The starting design was an 86-residue helical minibinder that laid its first two helices against a largely helical face of its target, a SEC-C domain-containing protein from Eubacteriaceae. All structures and binding effects described here were inferred by computation, not observed.

Target sequence: MSLYADWKQTIEDNSQTAAGQRAFWDGFCEREKHIYEDLLGRQEARVTGTVAAFAKKYAMPETEILGFLDGISESLTNAPPTLDEVTADREWILDIDWEKLYWNMVKVPAPWLYELPQWEGILSADRRKAIYKKCRARNTVIKEQKVGRNDPCPCGSGKKYKKCCGRI

Starting binder sequence: DEEEDERLNLLLAQAVLEEVNKAKNEEEFYEIVKYWYEMHKRFYPHDNEFSDMISELFDDYLDDDGTIDVEEFKEKLEEIIKELEQ

The predicted pose of the binder on its target:
Amino acid sequence: MSLYADWKQTIEDNSQTAAGQRAFWDGFCEREKHIYEDLLGRQEARVTGTVAAFAKKYAMPETEILGFLDGISESLTNAPPTLDEVTADREWILDIDWEKLYWNMVKVPAPWLYELPQWEGILSADRRKAIYKKCRARNTVIKEQKVGRNDPCPCGSGKKYKKCCGRI
Amino acid sequence: DEEEDERLNLLLAQAVLEEVNKAKNEEEFYEIVKYWYEMHKRFYPHDNEFSDMISELFDDYLDDDGTIDVEEFKEKLEEIIKELEQ
Repeated sequence: MSLYADWKQTIEDNSQTAAGQRAFWDGFCEREKHIYEDLLGRQEARVTGTVAAFAKKYAMPETEILGFLDGISESLTNAPPTLDEVTADREWILDIDWEKLYWNMVKVPAPWLYELPQWEGILSADRRKAIYKKCRARNTVIKEQKVGRNDPCPCGSGKKYKKCCGRI
Repeated sequence: DEEEDERLNLLLAQAVLEEVNKAKNEEEFYEIVKYWYEMHKRFYPHDNEFSDMISELFDDYLDDDGTIDVEEFKEKLEEIIKELEQ
């Protein structure tokens, strides 16, 4: 059983009630925020680590470090770790693309992350504002062009997209 | 693993439905959906049909264009849950 499978099991174990599930995510997001505060504060784009070292440093279960790795994976210039292959002592390298990271935090949106004051040392206020505006405008355009599964099919059949051209 | 991914999406969908059923007004409803939209996008498996259905439902409700209302959101969410429970 991989650590990533254990992470998914942790989510399931903490999801027995809606209130428990919300409490789990609130707690995890606060602990994950501390990782980002540290990474942004140090301003070093290349981060080398292991799950065991990060878990100890940030006082988190090893499974939750897989949650962090999952969350940052699309914000790198290098190939992200293959989550199912990550073990406690295997070294990984995160080459963080700061503009991609900021973009992805805005895209979610994750204001508890993109509003961190440590961003001031990494991207200028003007650059952060430009990324924010572009990301929000792009999201609006993409939604307007997207054909939803329940939308009328663009072929003109009168059927829902999922029952016509979008049929799996 | 595919079964595990479906269970995670089911648990999220059930949490959303339970919370929105307790919402006292449309503002509270919106904030609940927005919260789970953010958690779903960051932390839940996205390489399957059920995740796509959930994502589309969130998008349809949260879109400023207002493509679906509160009752339609609940109806569609219940349909997704039913399919996941099979």

Binder helix 1 ran along the target from K8 to R22, mixing salt bridges with leucine packing. From helix 2 and the following loop, binder W36, M39, F43 and Y44 gathered around target W25, while binder K41 and R42 reached target V108. Changes are always numbered on the binder, and the parent sequence is the best design at that point.

## Variant 1

Changing E to W at position 18, Y to S at 35, F to Y at 43 and Y to F at 44 gave a variant predicted to underperform the parent sequence badly. It had no reliable placement on the target. Binder Y35 had hydrogen-bonded to target D26 and the R22 backbone, and binder Y44 to target Q21 and W25. Serine is much shorter and phenylalanine lacks the hydroxyl, so either loss may have mattered.

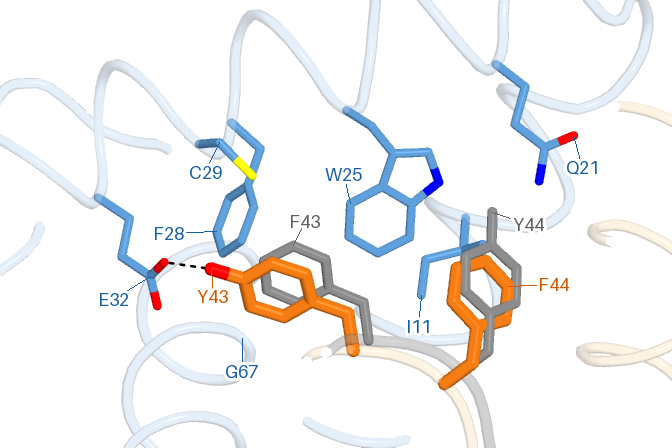
F to Y at position 43 and Y to F at 44 near target Q21, W25 and F28, with old side chains gray, new ones orange and target residues blue. Here and below, any dashes link polar atoms that lie close in one sampled model; some don't hold up in repeat predictions, and the text doesn't count them.

## Variant 2

For this binder, E to L at position 4, W to G at 36 and M to D at 39 were predicted to hinder binding severely. No convincing complex emerged. Binder W36 and M39 had both rested on target W25, so removing a ring and putting a carboxylate into that nonpolar patch were plausible causes.

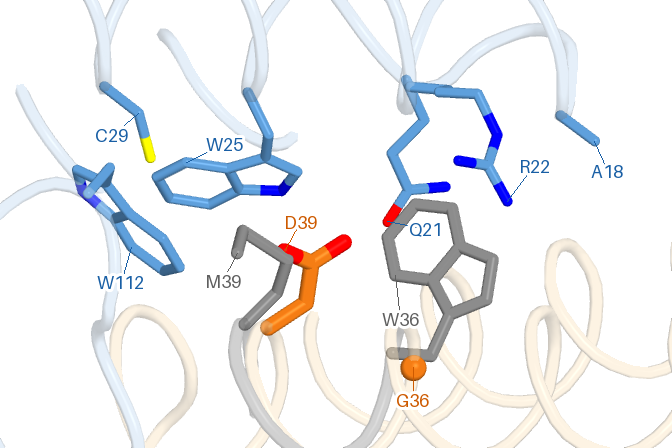
M to D at position 39 and W to G at 36, overlaid on the earlier pose near target R22, W25 and W112.

## Variant 3

Given L to Y at position 12, Y to I at 37, M to W at 39 and R to M at 42, the model expected greatly diminished binding. The binder's position was left uncertain. Tryptophan may have crowded the space among target W25, C29 and W112, and methionine could not replace the salt bridge from binder R42 to target E32.

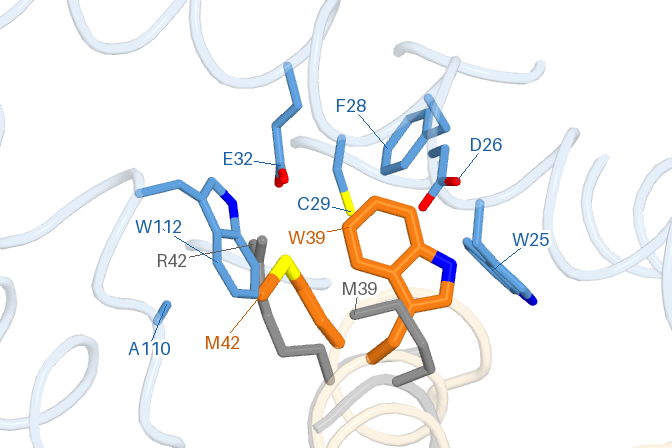
M to W at position 39 and R to M at 42, overlaid on the earlier pose near target W25, E32 and W112.

## Variant 4

With L to M at position 8, D to Y at 52 and D to G at 63, the variant outperformed the parent sequence in predicted binding and replaced it. Binder M8 kept target I11 but gave up K8 and E12. Binder Y52 had no stable partner, and G63 only grazed target K143. Elsewhere, binder E18 gained a hydrogen bond to the target A18 backbone, while binder D5 lost its salt bridge to target K8. These contacts did not readily explain the gain.

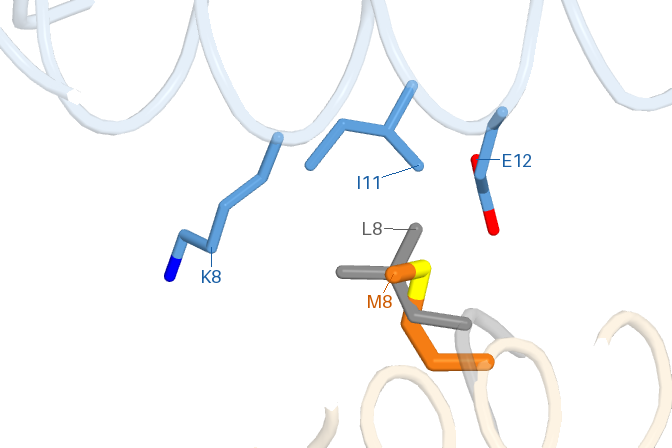
L to M at position 8 beside target K8, I11 and E12.

## Variant 5

Together, E to D at position 19, F to L at 43, Y to E at 44 and E to Q at 49 were predicted to hinder binding greatly. The model could not place the binder with confidence. Both aromatic rings at 43 and 44 had lain against target W25, and the shorter aspartate at 19 may also have struggled to reach target R22.

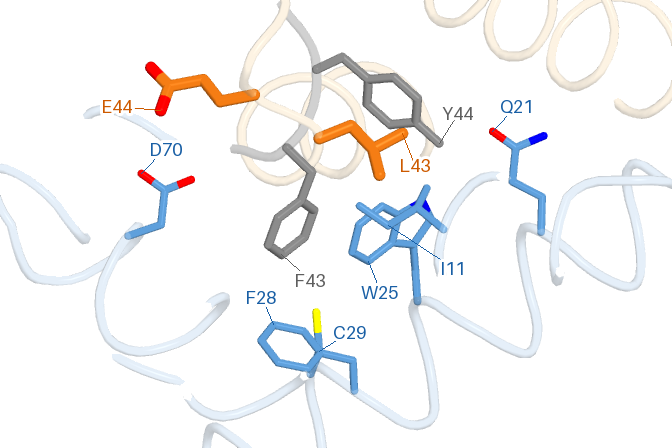
F to L at position 43 and Y to E at 44, overlaid on the earlier pose near target Q21, W25 and F28.

## Variant 6

Given E to I at position 18, E to N at 19 and E to K at 38, expected binding was much diminished. Binder K38 settled against target W112, but the whole binder shifted. Position 18 lost its hydrogen bond to the target A18 backbone, and position 19 traded its salt bridge with target R22 for a hydrogen bond to target Q21. Those lost links may have helped seat helix 1.

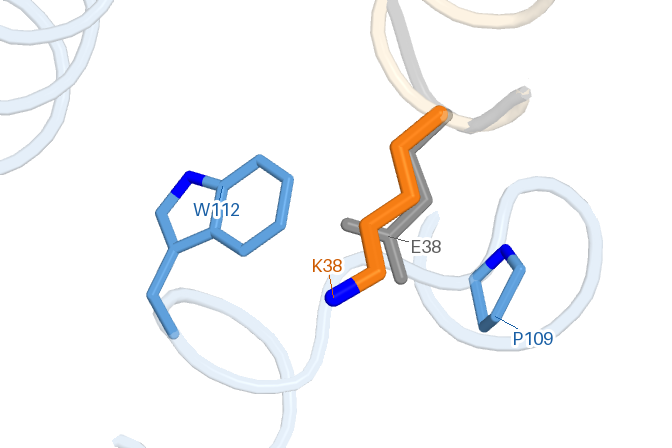
E to K at position 38 beside target P109 and W112.

## Variant 7

The combination of R to M at position 7, Y to E at 35 and K to F at 41 was predicted to fall far below the parent sequence. No dependable pose was found. Methionine could not keep the salt bridge from binder R7 to target E12, and glutamate at 35 would have faced target D26, probably replacing a hydrogen bond with repulsion.

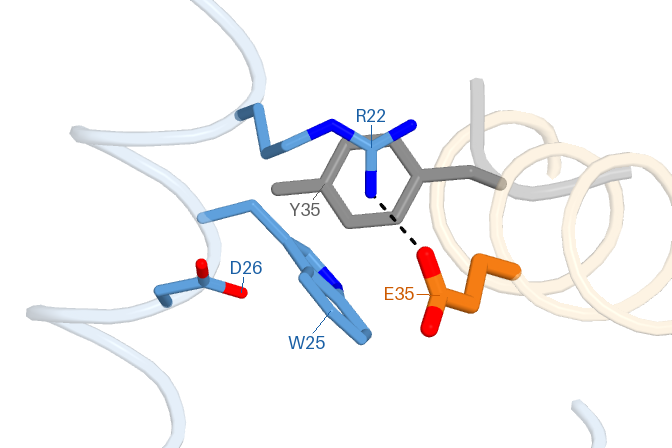
Y to E at position 35 beside target R22, W25 and D26.

## Variant 8

For this binder, E to Q at position 38 was predicted to help binding, and it was carried forward. The glutamate had only skimmed target V108, P109 and W112. Glutamine lay against target W112 and hydrogen-bonded to the P109 backbone, and binder Y37 regained contact with that proline. An amide can donate a hydrogen bond to a backbone carbonyl and is easier to bury than a carboxylate, which likely explained the gain.

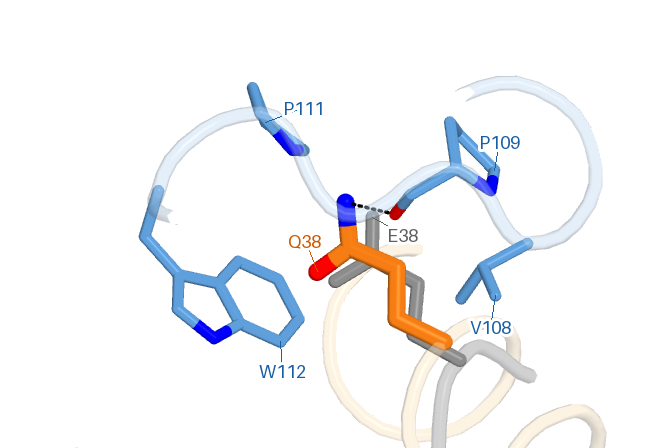
E to Q at position 38 among target V108, P109, P111 and W112.

## Variant 9

Given M to L at position 8, W to G at 36 and F to N at 43, the model expected far weaker binding. Binder L8 recovered its original contacts, but G36 lost target Q21, R22 and W25, and binder N43 kept target W25 without F28 or C29. Losing the aromatic surfaces seemed the likeliest cause.

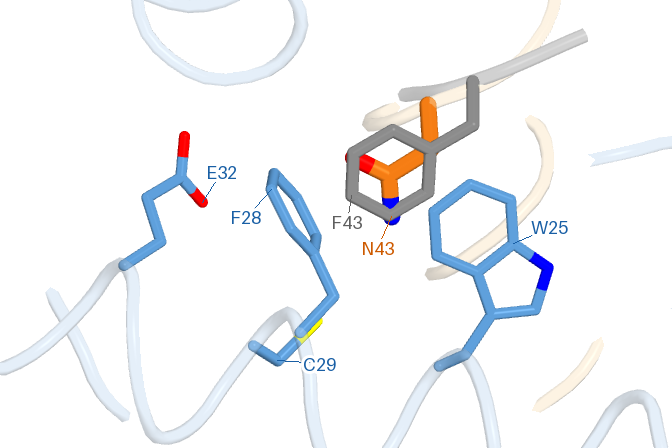
F to N at position 43 near target W25, F28 and C29.

## Variant 10

On its own, F to L at position 43 left predicted binding far behind that of the parent sequence. Leucine still met target W25 and F28 but no longer reached C29, and binder K41 lost its hydrogen bond to the target V108 backbone. Hydrophobicity alone was apparently insufficient, as the site seemed to need a ring's reach and flat face.

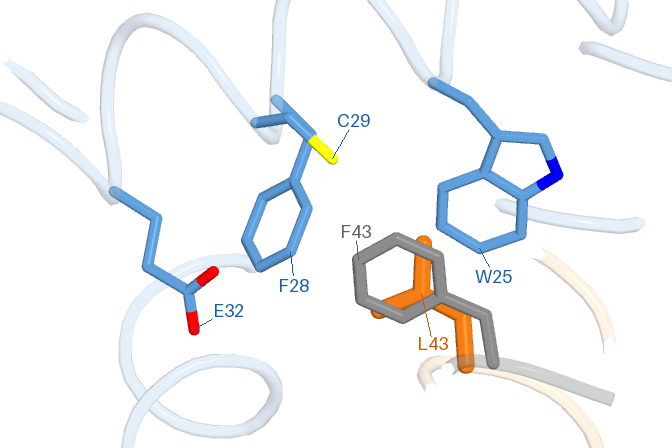
F to L at position 43 near target W25, F28 and C29.

## Variant 11

Changing D to E at position 64 was predicted to be roughly neutral for binding, and the parent sequence stayed. The aspartate had brushed target R136 and K143, and the glutamate brushed only K143. Keeping the charge at such a loosely engaged loop position presumably altered little.

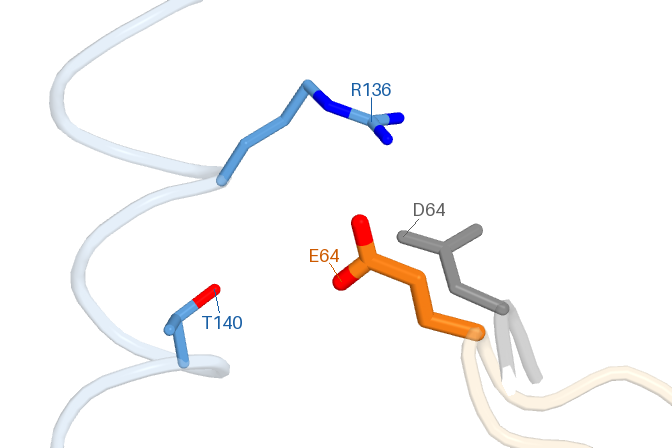
D to E at position 64 near target R136 and T140.

## Variant 12

Given F to Y at position 43, expected binding was essentially unaltered, and the change was not kept. The ring still covered target W25, F28 and C29, supporting an aromatic preference here. Its hydroxyl added a hydrogen bond to target E32, perhaps offset by binder Y35 losing its packing against target D26 and binder K41 its bond to the target V108 backbone.

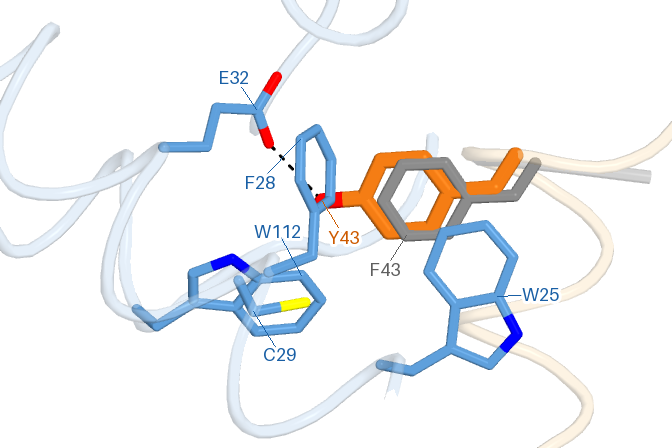
F to Y at position 43 near target W25, F28, C29 and E32.

## Variant 13

The variant with R to F at position 42 was predicted to underperform the parent sequence. Phenylalanine kept target V108 and added W112 and L113, but gave up the salt bridge to target E32. Binder K41 also lost its bond to the target V108 backbone. Extra nonpolar contact apparently did not repay the missing charge pair.

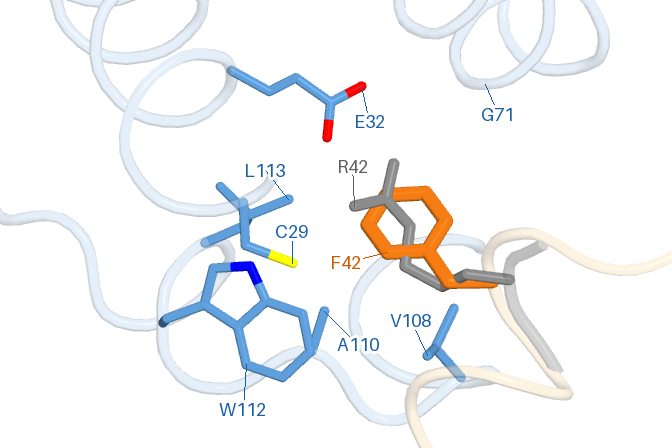
R to F at position 42 among target E32, V108, W112 and L113.

## Variant 14

For this binder, L to H at position 11, M to A at 39, H to L at 46 and D to W at 65 were predicted to hinder binding heavily. Binder H11 lost target E12, A39 lost target C29 and W112, and L46 scarcely reached target I168. Binder W65 spread over target T140, K143 and E144 in place of a salt bridge to K143. Since binder W36 also came off target W25, a hollowed interface was a plausible cause, though not an isolated one.

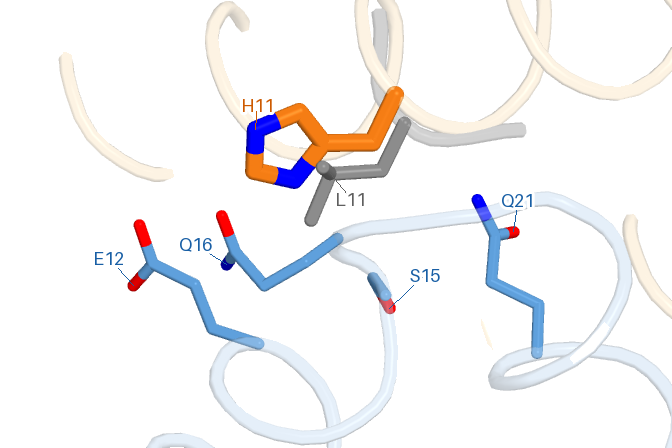
L to H at position 11 beside target E12, S15 and Q21.

## Variant 15

Given E to N at position 18, I to H at 32, F to L at 43 and D to G at 47, the model expected sharply diminished binding. It produced no trustworthy arrangement. Binder E18 had leaned on target A18, whereas binder I32 and D47 had hardly engaged. Leucine at 43, already damaging alone, may have been sufficient.

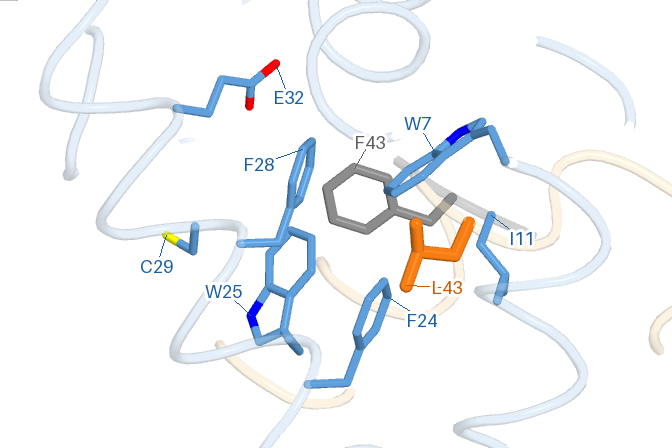
F to L at position 43 near target F24, W25, F28 and C29.

## Variant 16

With M to L at position 8, K to F at 34, K to M at 41 and D to E at 64, the variant was predicted to outperform the parent sequence, and all four changes were kept. Binder F34 found target P109 as binder Y37 left it. Binder M41 lay against target K107 and V108 without lysine's hydrogen bonds to their backbone. Binder L8 and D5 both re-engaged target K8, though binder E4 lost its salt bridge there and E64 sat near the like-charged target E144. Better nonpolar packing may have driven the gain, but no single change could be credited.

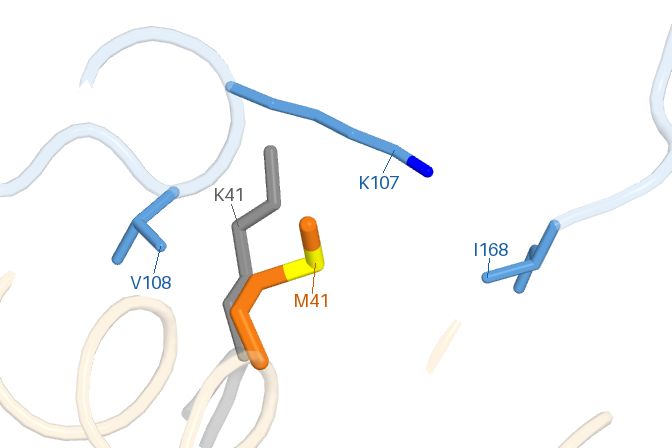
K to M at position 41 beside target K107, V108 and I168.

## The resulting design

Variant 16 was the best overall, with a confidently modelled interface and far better predicted binding than the start. It carried K to F at position 34, E to Q at 38, K to M at 41, D to Y at 52, D to G at 63 and D to E at 64, with position 8 back to leucine.

Final binder sequence: DEEEDERLNLLLAQAVLEEVNKAKNEEEFYEIVFYWYQMHMRFYPHDNEFSYMISELFDDYLGEDGTIDVEEFKEKLEEIIKELEQ

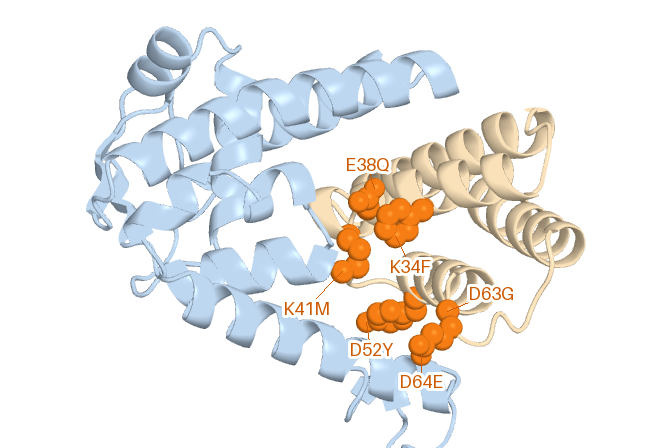
The final complex, with the target pale blue, the binder pale orange and side chains that differ from the start as orange spheres.

The predictions favored a snug aromatic and nonpolar cluster around target W25. The clearest preference was for a ring at binder position 43, either phenylalanine or tyrosine. Binder Y35, W36, M39 and Y44 also seemed worth keeping, although they were altered only alongside other changes. Next to this cluster, single changes supported glutamine at 38 for the target P109 backbone and arginine at 42 for target E32.

More tentatively, the predictions favored nonpolar side chains at binder 34 and 41 against target K107 to P109, and a helix 1 that retained L11 and the salt bridges from binder R7 and E19 to target E12 and R22. They disfavored shrinking the central side chains, placing acids at 35, 39 or 44, and trading the charge pair at 42 for more hydrophobic contact.